The starting design is a helical minibinder of 86 residues, modelled against a thiamine-binding protein domain-containing protein from Acidaminobacter.

Target sequence: MSSMGKAAGLVGAQVIFTPVQTSDVEAAVESALKVIHEFPLSIETNAMATLIRGDLETILDMVSALYKAMDSQGVFTLDIRLSNTCGI

Starting binder: SRLIIRMLENILRRLDRGEISFAEAYNQVFNIAIENGLDDLIADLNALTREAGSSSRRLEDWSPEAIEKFKKIVEKQIEKLKKAAQ

Co-folded model of the target and the binder:
């Protein structure tokens, strides 16, 4: 799915959500993933990050919703890397 | 491509039976489309996302009409793959 992703108007995003000062890291990560999966995107989660592909505006809406949802629950860092390549 | 057909048919079946949510079905179909280079399906899903975009926040907010359009898009891809396999 290399150059075809760009031709189809796909944006790649690497999302890293890191809870800070929480006793239940697993629950925080699970909550974050539930928000991400509510959006019409391709979503693959591995040991290092969640890899997302889809429409740019949809990705940005997801990031906003994710930040707001997790902000009400605790302290975290959120890293987002956007690309217009198949390699994220 | 016979495996891809079975995967897509299974997702629709599970969605109809309530075994997976619409959000799960949408994400799974999108993943299959990207993994297998199904360009027409990718384009159709992105167009649907933009069309449904007056409530672009979440899949749970999509109208029943938008959900039916999703199902028809997937059914169209299945028929396309079946014809190619003949």
């Amino acid at each position: 799915m290399s150059s075809m992703g760009k031709a189809a108007g796909l944006v790649g995003a690497q999302v890293i959500f890191t809870p800070v000062q929480t006793s239940d890291v697993e629950a925080a990560v699970e909550s974050a993933l539930k928000v991400i999966h509510e959006f019409p995107l391709s979503i693959e989660t591995n040991a290092m990050a969640t890899l997302i592909r889809g429409d740019l505006e949809t990705i940005l809406d997801m990031v906003s919703a994710l930040y707001k949802a997790m902000d009400s629950q605790g302290v975290f860092t959120l890293d987002i890397r956007l690309s217009n390549t198949c390699g994220i | 491509s016979r495996l891809i057909i079975r995967m897509l048919e299974n997702i629709l079946r599970r969605l109809d039976r309530g075994e997976i949510s619409f959000a799960e079905a949408y994400n799974q179909v999108f993943n299959i489309a990207i993994e297998n280079g199904l360009d027409d399906l990718i384009a159709d899903l992105n167009a649907l996302t933009r069309e449904a975009g007056s409530s672009s926040r979440r899949l749970e907010d999509w109208s029943p009409e938008a959900i039916e359009k999703f199902k028809k898009i997937v059914e169209k891809q299945i028929e396309k793959l079946k014809k190619a396999a003949q």

Every structure and outcome here is computed, not measured.

On the binder's second helix, Y26 and F30 cover target P40, while N27 and N31 hydrogen-bond to the neighbouring target backbone. The third helix meets target M4, L10, D55 and T58, and the following loop lays binder R58, L59 and W62 along target E38, F39 and P40. Each step alters the best design so far, the parent sequence, and its swaps are kept only if the prediction improves.

With F30N+T49R, is predicted binding tightened or loosened?

Result: Greatly loosened, by the look of it. Binder F30 lay against target L10, P40, L41 and S42, and binder T49 against target P40 and T58. The variant cannot be placed reliably. Losing nonpolar cover or adding a bulky charge could each be responsible.

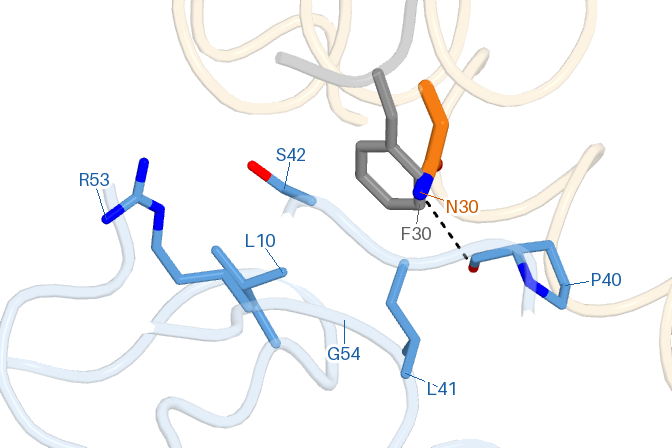
F30N near target L10, P40, L41 and S42, with the old side chain gray, the new one orange and target residues blue. In every panel, a dashed line is a polar contact in that particular model; only those that persist from model to model count as bonds in the text.

Would L38D+N46S outcompete the parent sequence for the target?

Result: Yes, it is predicted to, and both swaps stay. Binder position 38 has no lasting contact either way, and S46 grazes only target L10, where asparagine also brushed A8 and D55. Some contacts elsewhere disappear, so the interface does not explain the gain.

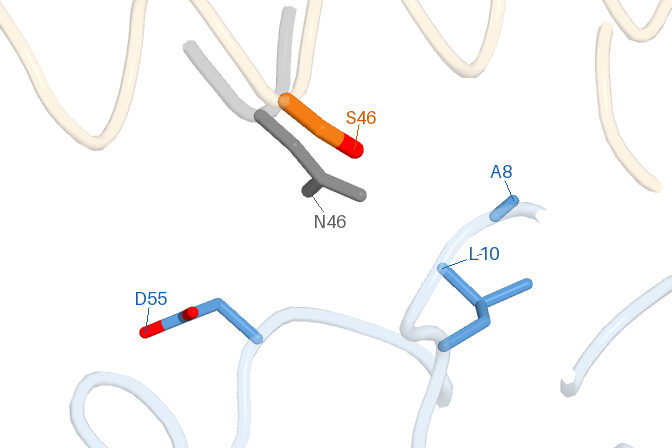
N46S beside target A8, L10 and D55.

Compared with the parent sequence, does N31P+R58E improve binding?

Result: No, predicted binding declines sharply, and no dependable pose emerges. Binder N31 hydrogen-bonded to target S42 and I43, and binder R58 leaned on target F39. Proline may distort the helix, and glutamate may repel target E38, but these effects are not separated.

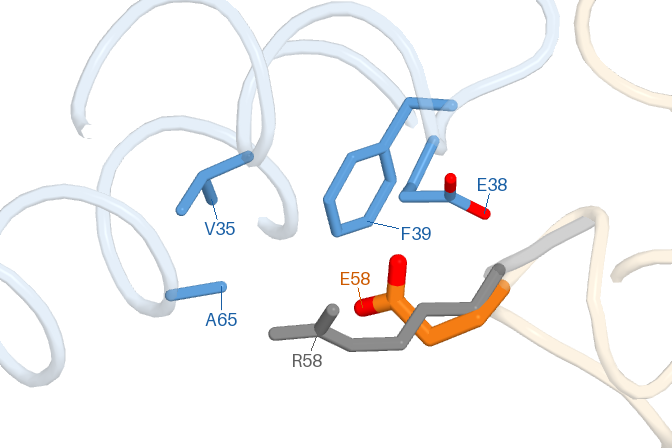
R58E, overlaid on the parent's pose, near target E38 and F39.

Does F30M tighten or loosen the modelled binding?

Result: It loosens it. The binder's ring spanned target P40, L41 and S42, whereas methionine retains only S42. A flexible chain probably covers this patch less well than a flat ring.

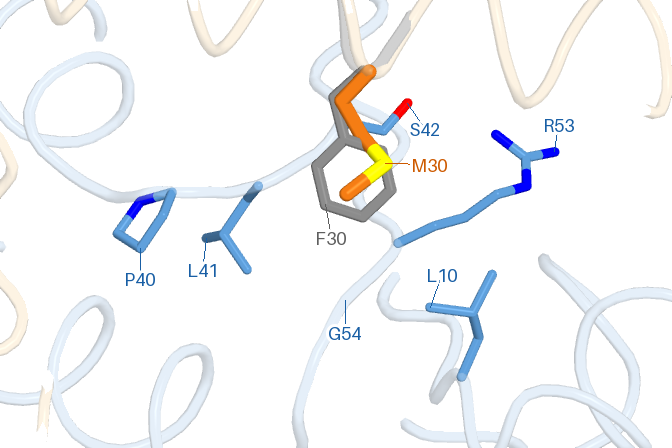
F30M facing target P40, L41 and S42.

Would N27Y+E60S beat the parent sequence to the target?

Result: No, it is expected to lose badly, and its placement is uncertain. Binder N27 hydrogen-bonded to target H37 and the backbone of F39 and L41, a fit tyrosine is unlikely to copy. Removing binder E60 should ease repulsion from target E38, so suspicion falls on tyrosine, without proof.

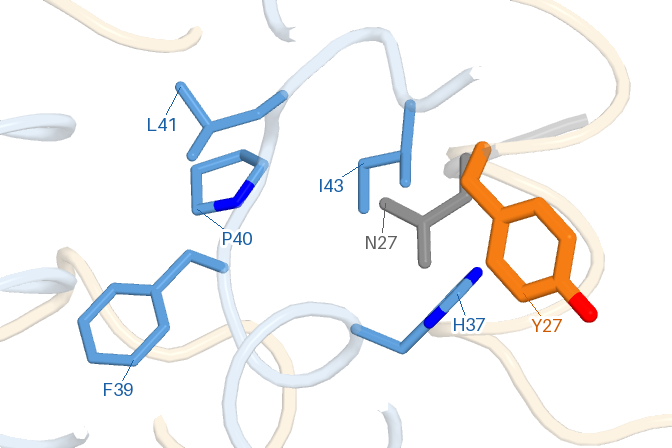
N27Y among target H37, F39 and L41.

Is binding any better with F30T+D39A?

Result: No, it is predicted to be far worse, with no convincing pose. The binder gives up its ring over target P40, L41 and S42, and the aspartate against target M4. Threonine may be too small, though either swap could contribute.

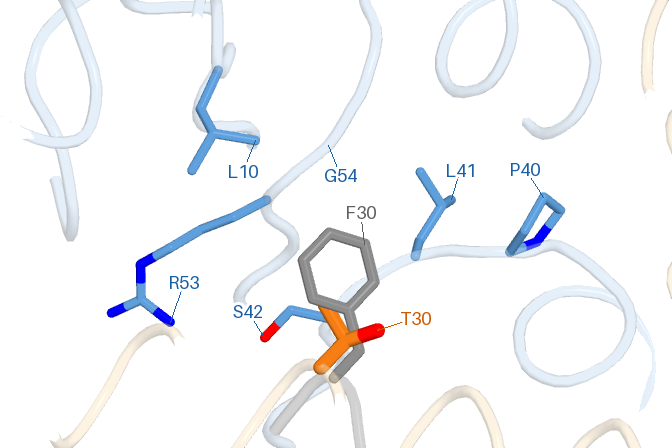
F30T opposite target P40, L41 and S42.

With F30Y+N31Y, is the predicted hold tighter or looser?

Result: Seemingly neither. Binder Y30 keeps the phenylalanine's contacts and adds target G54, while binder Y31 trades hydrogen bonds for packing against target E44. This fits a preference for an aromatic ring at binder position 30.

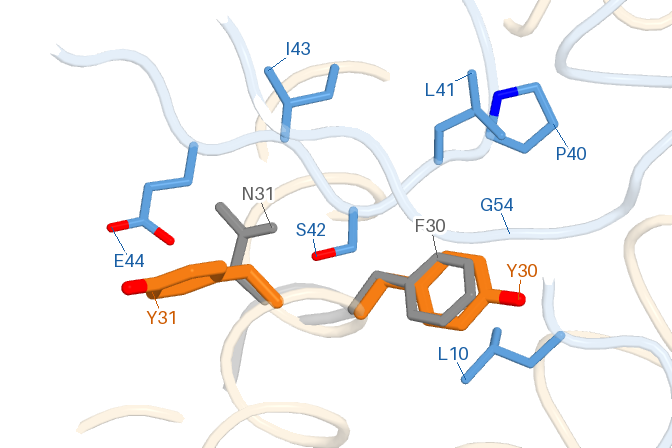
F30Y+N31Y with target P40 through E44 and G54.

Would G37W+R50N outcompete the parent sequence?

Result: Plausibly not; they are evenly matched in the prediction. Neither old residue holds a steady contact in the parent. Binder W37 only skims target I88, and binder N50 target D55, apparently too lightly to matter.

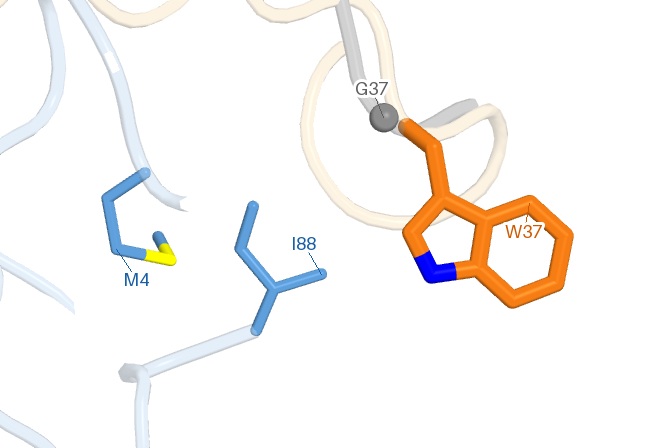
G37W near target M4 and I88.

Does A23V improve on the parent's binding?

Result: No, computed binding falls steeply. Alanine grazed target H37 and E38, and valine grazes only H37. Nearby, binder N27 loses its bonds to the backbone of target F39 and L41; binder D39 also leaves target M4. The branched side chain may disturb how the helix sits.

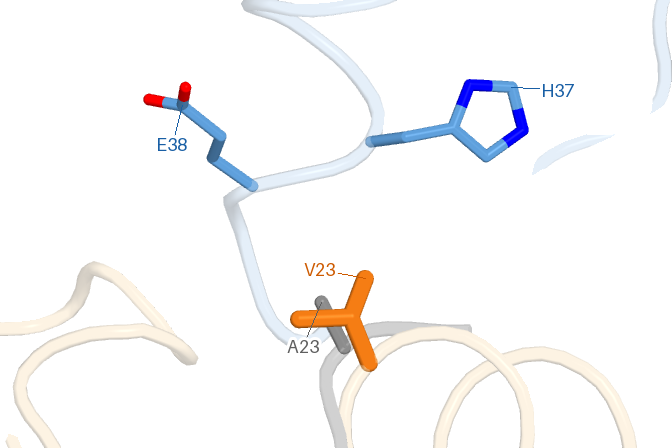
A23V beside target H37 and E38.

And with A23H, does predicted binding tighten or loosen?

Result: It loosens, though less than with valine. Histidine likewise brushes target H37, but binder N27 keeps its bonds and binder R58 gains a salt bridge to target E38. Since histidine is larger than valine, size alone cannot explain the pattern, and the contacts leave this loss unexplained.

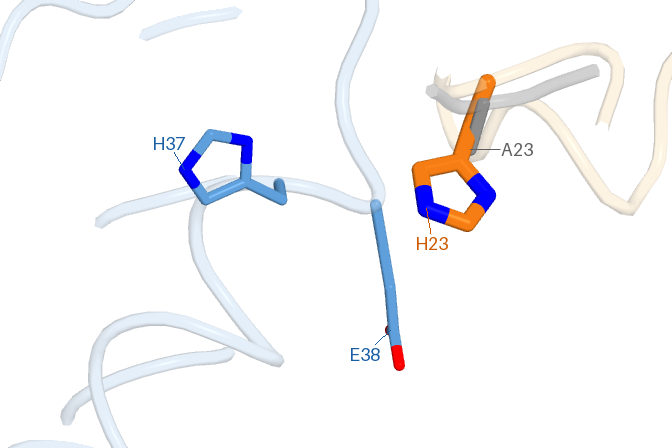
A23H next to target H37 and E38.

Would F30M+N31F win the target from the parent sequence?

Result: No, it is expected to lose. Binder M30 lets go of target P40, and binder F31 rests on target E44 without the former hydrogen bonds. A new salt bridge from binder E35 to target R53 apparently cannot compensate. The decline echoes F30M alone.

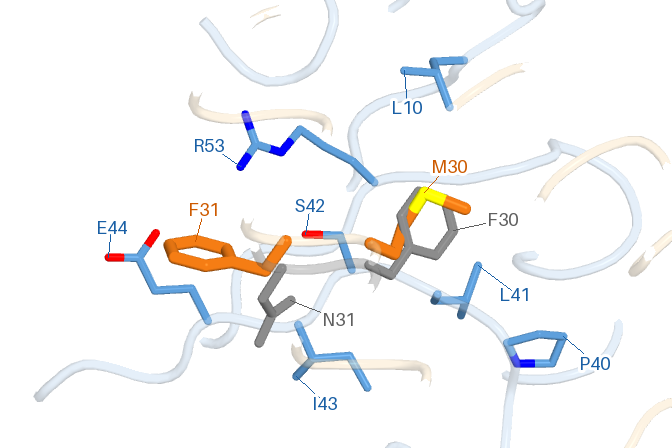
F30M+N31F with target P40 through E44 and R53.

Against the parent sequence, does I34V+S55K improve binding?

Result: Yes, predicted binding improves, and both swaps carry forward. Binder V34 keeps isoleucine's contact with target R53 and adds S42. Binder position 55 makes no stable contact before or after, but nearby R57 moves its salt bridging from target D61 to D55 and E57. Either the repacking or the loop adjustment could account for the gain.

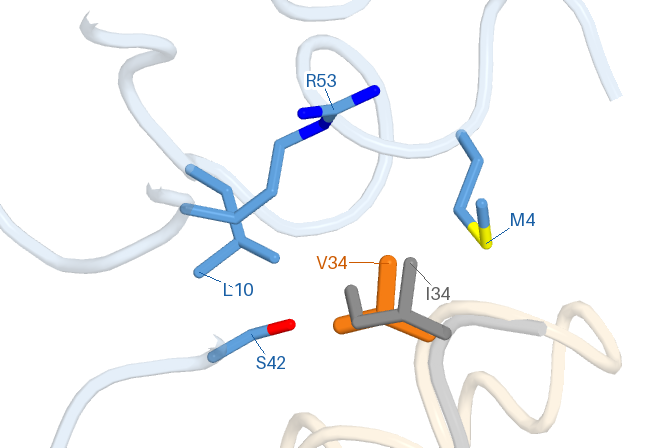
I34V near target L10, S42 and R53.

With N31R, is modelled binding tightened or loosened?

Result: Seemingly neither. Arginine gives up hydrogen bonds to target S42 and I43 and lies against E44. Those bonds therefore look replaceable, perhaps because the new contact offsets them.

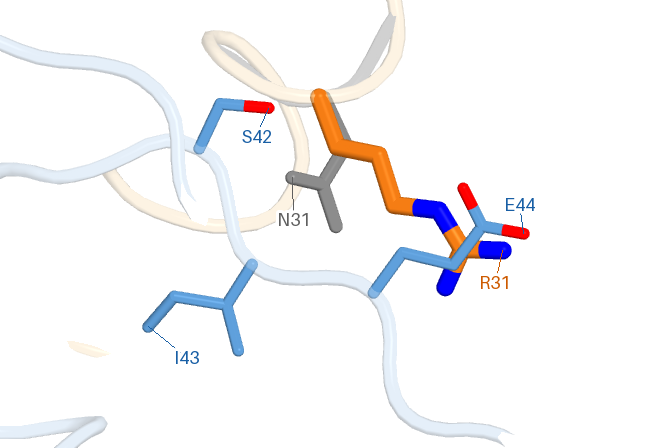
N31R alongside target S42, I43 and E44.

Would G37R outdo the parent sequence?

Result: Probably not; the prediction has them level. Arginine settles against target M4, which glycine hardly reached, while binder R57 loses its bridge to target E57. The changes may cancel, or both may be minor.

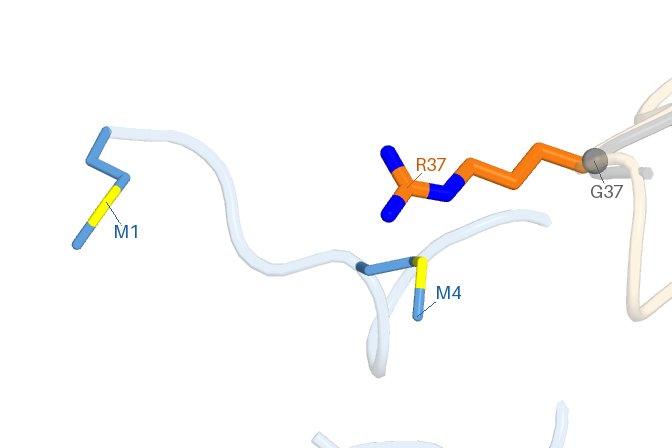
G37R near target M1 and M4.

Does E35D+D39N bind better than the parent sequence?

Result: No, computed binding is on a par. Neither original residue engages the target steadily in this parent. Binder D35 approaches the like charge of target E44, and binder N39 brushes target A8, with little apparent net effect.

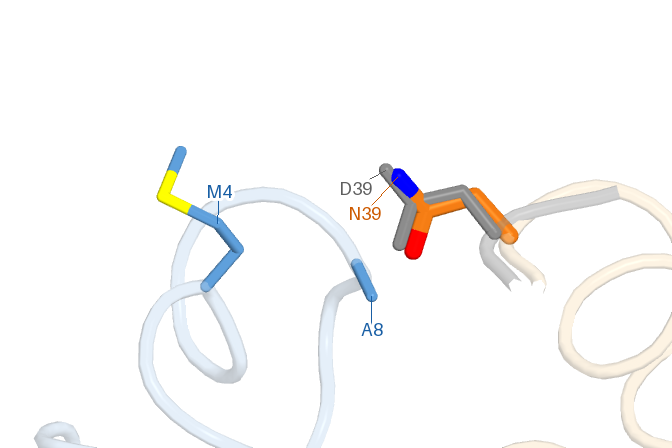
D39N beside target M4 and A8.

With N27Q+N31K, does the predicted grip tighten or loosen?

Result: It loosens. Binder Q27 bonds to the target backbone at H37 and F39 instead of F39 and L41, while binder K31 loses asparagine's bonds and only skims target S42 through E44. Since N31R was tolerated, glutamine's extra length is the likelier cause, though it is not tested alone.

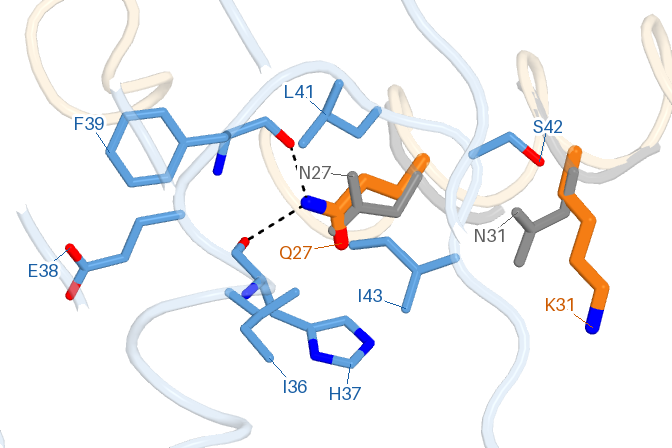
N27Q+N31K with target H37, F39, L41, S42 and I43.

Would S46L outcompete the parent sequence?

Result: Yes, it is predicted to, and the swap is kept. Serine scarcely reached target L10; leucine nestles against A8, L10, G54 and D55, probably filling an underused space. Binder R50 also bonds to the backbone of target A8 and regains its salt bridge with target D55.

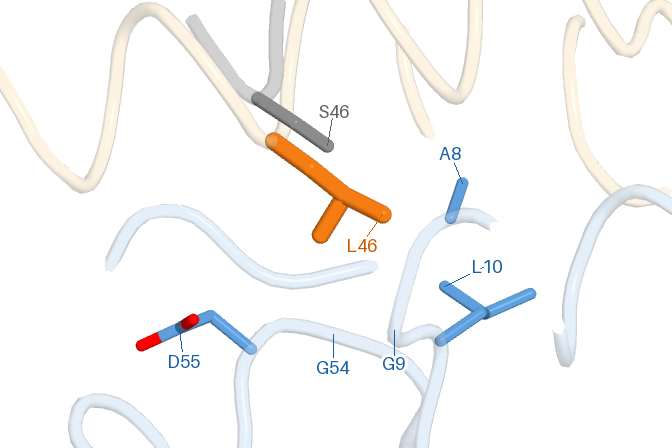
S46L among target A8, L10, G54 and D55.

The best design overall carries I34V+L38D+N46L+S55K relative to the start. It is predicted to bind far better, with a confidently modelled interface.

Final binder: SRLIIRMLENILRRLDRGEISFAEAYNQVFNIAVENGDDDLIADLLALTREAGSKSRRLEDWSPEAIEKFKKIVEKQIEKLKKAAQ

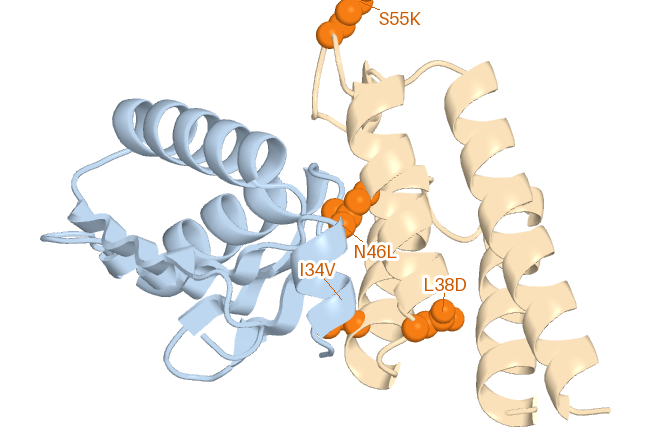
The final complex, with the target pale blue, the binder pale orange and side chains that differ from the start as orange spheres.

So what does this target want? The predictions favor nonpolar cover around target P40, supplied by binder Y26, F30, T49, L59 and W62, with an aromatic ring at position 30. They also favor asparagine at binder position 27 to bond with the target backbone, alanine at 23, and leucine at 46 to reach target A8 and L10. Binder R50, R57 and R58 meet the acidic target D55 and E38, although their individual worth is untested, and binder V34, D38 and K55 are supported only as parts of paired swaps.

Binder positions 31 and 37 appear to accept varied side chains. The predictions argue against methionine at 30 and valine or histidine at 23. Less certainly, because the swaps came in pairs, they also discourage small polar residues at 30, larger residues at 27 and proline within the second helix.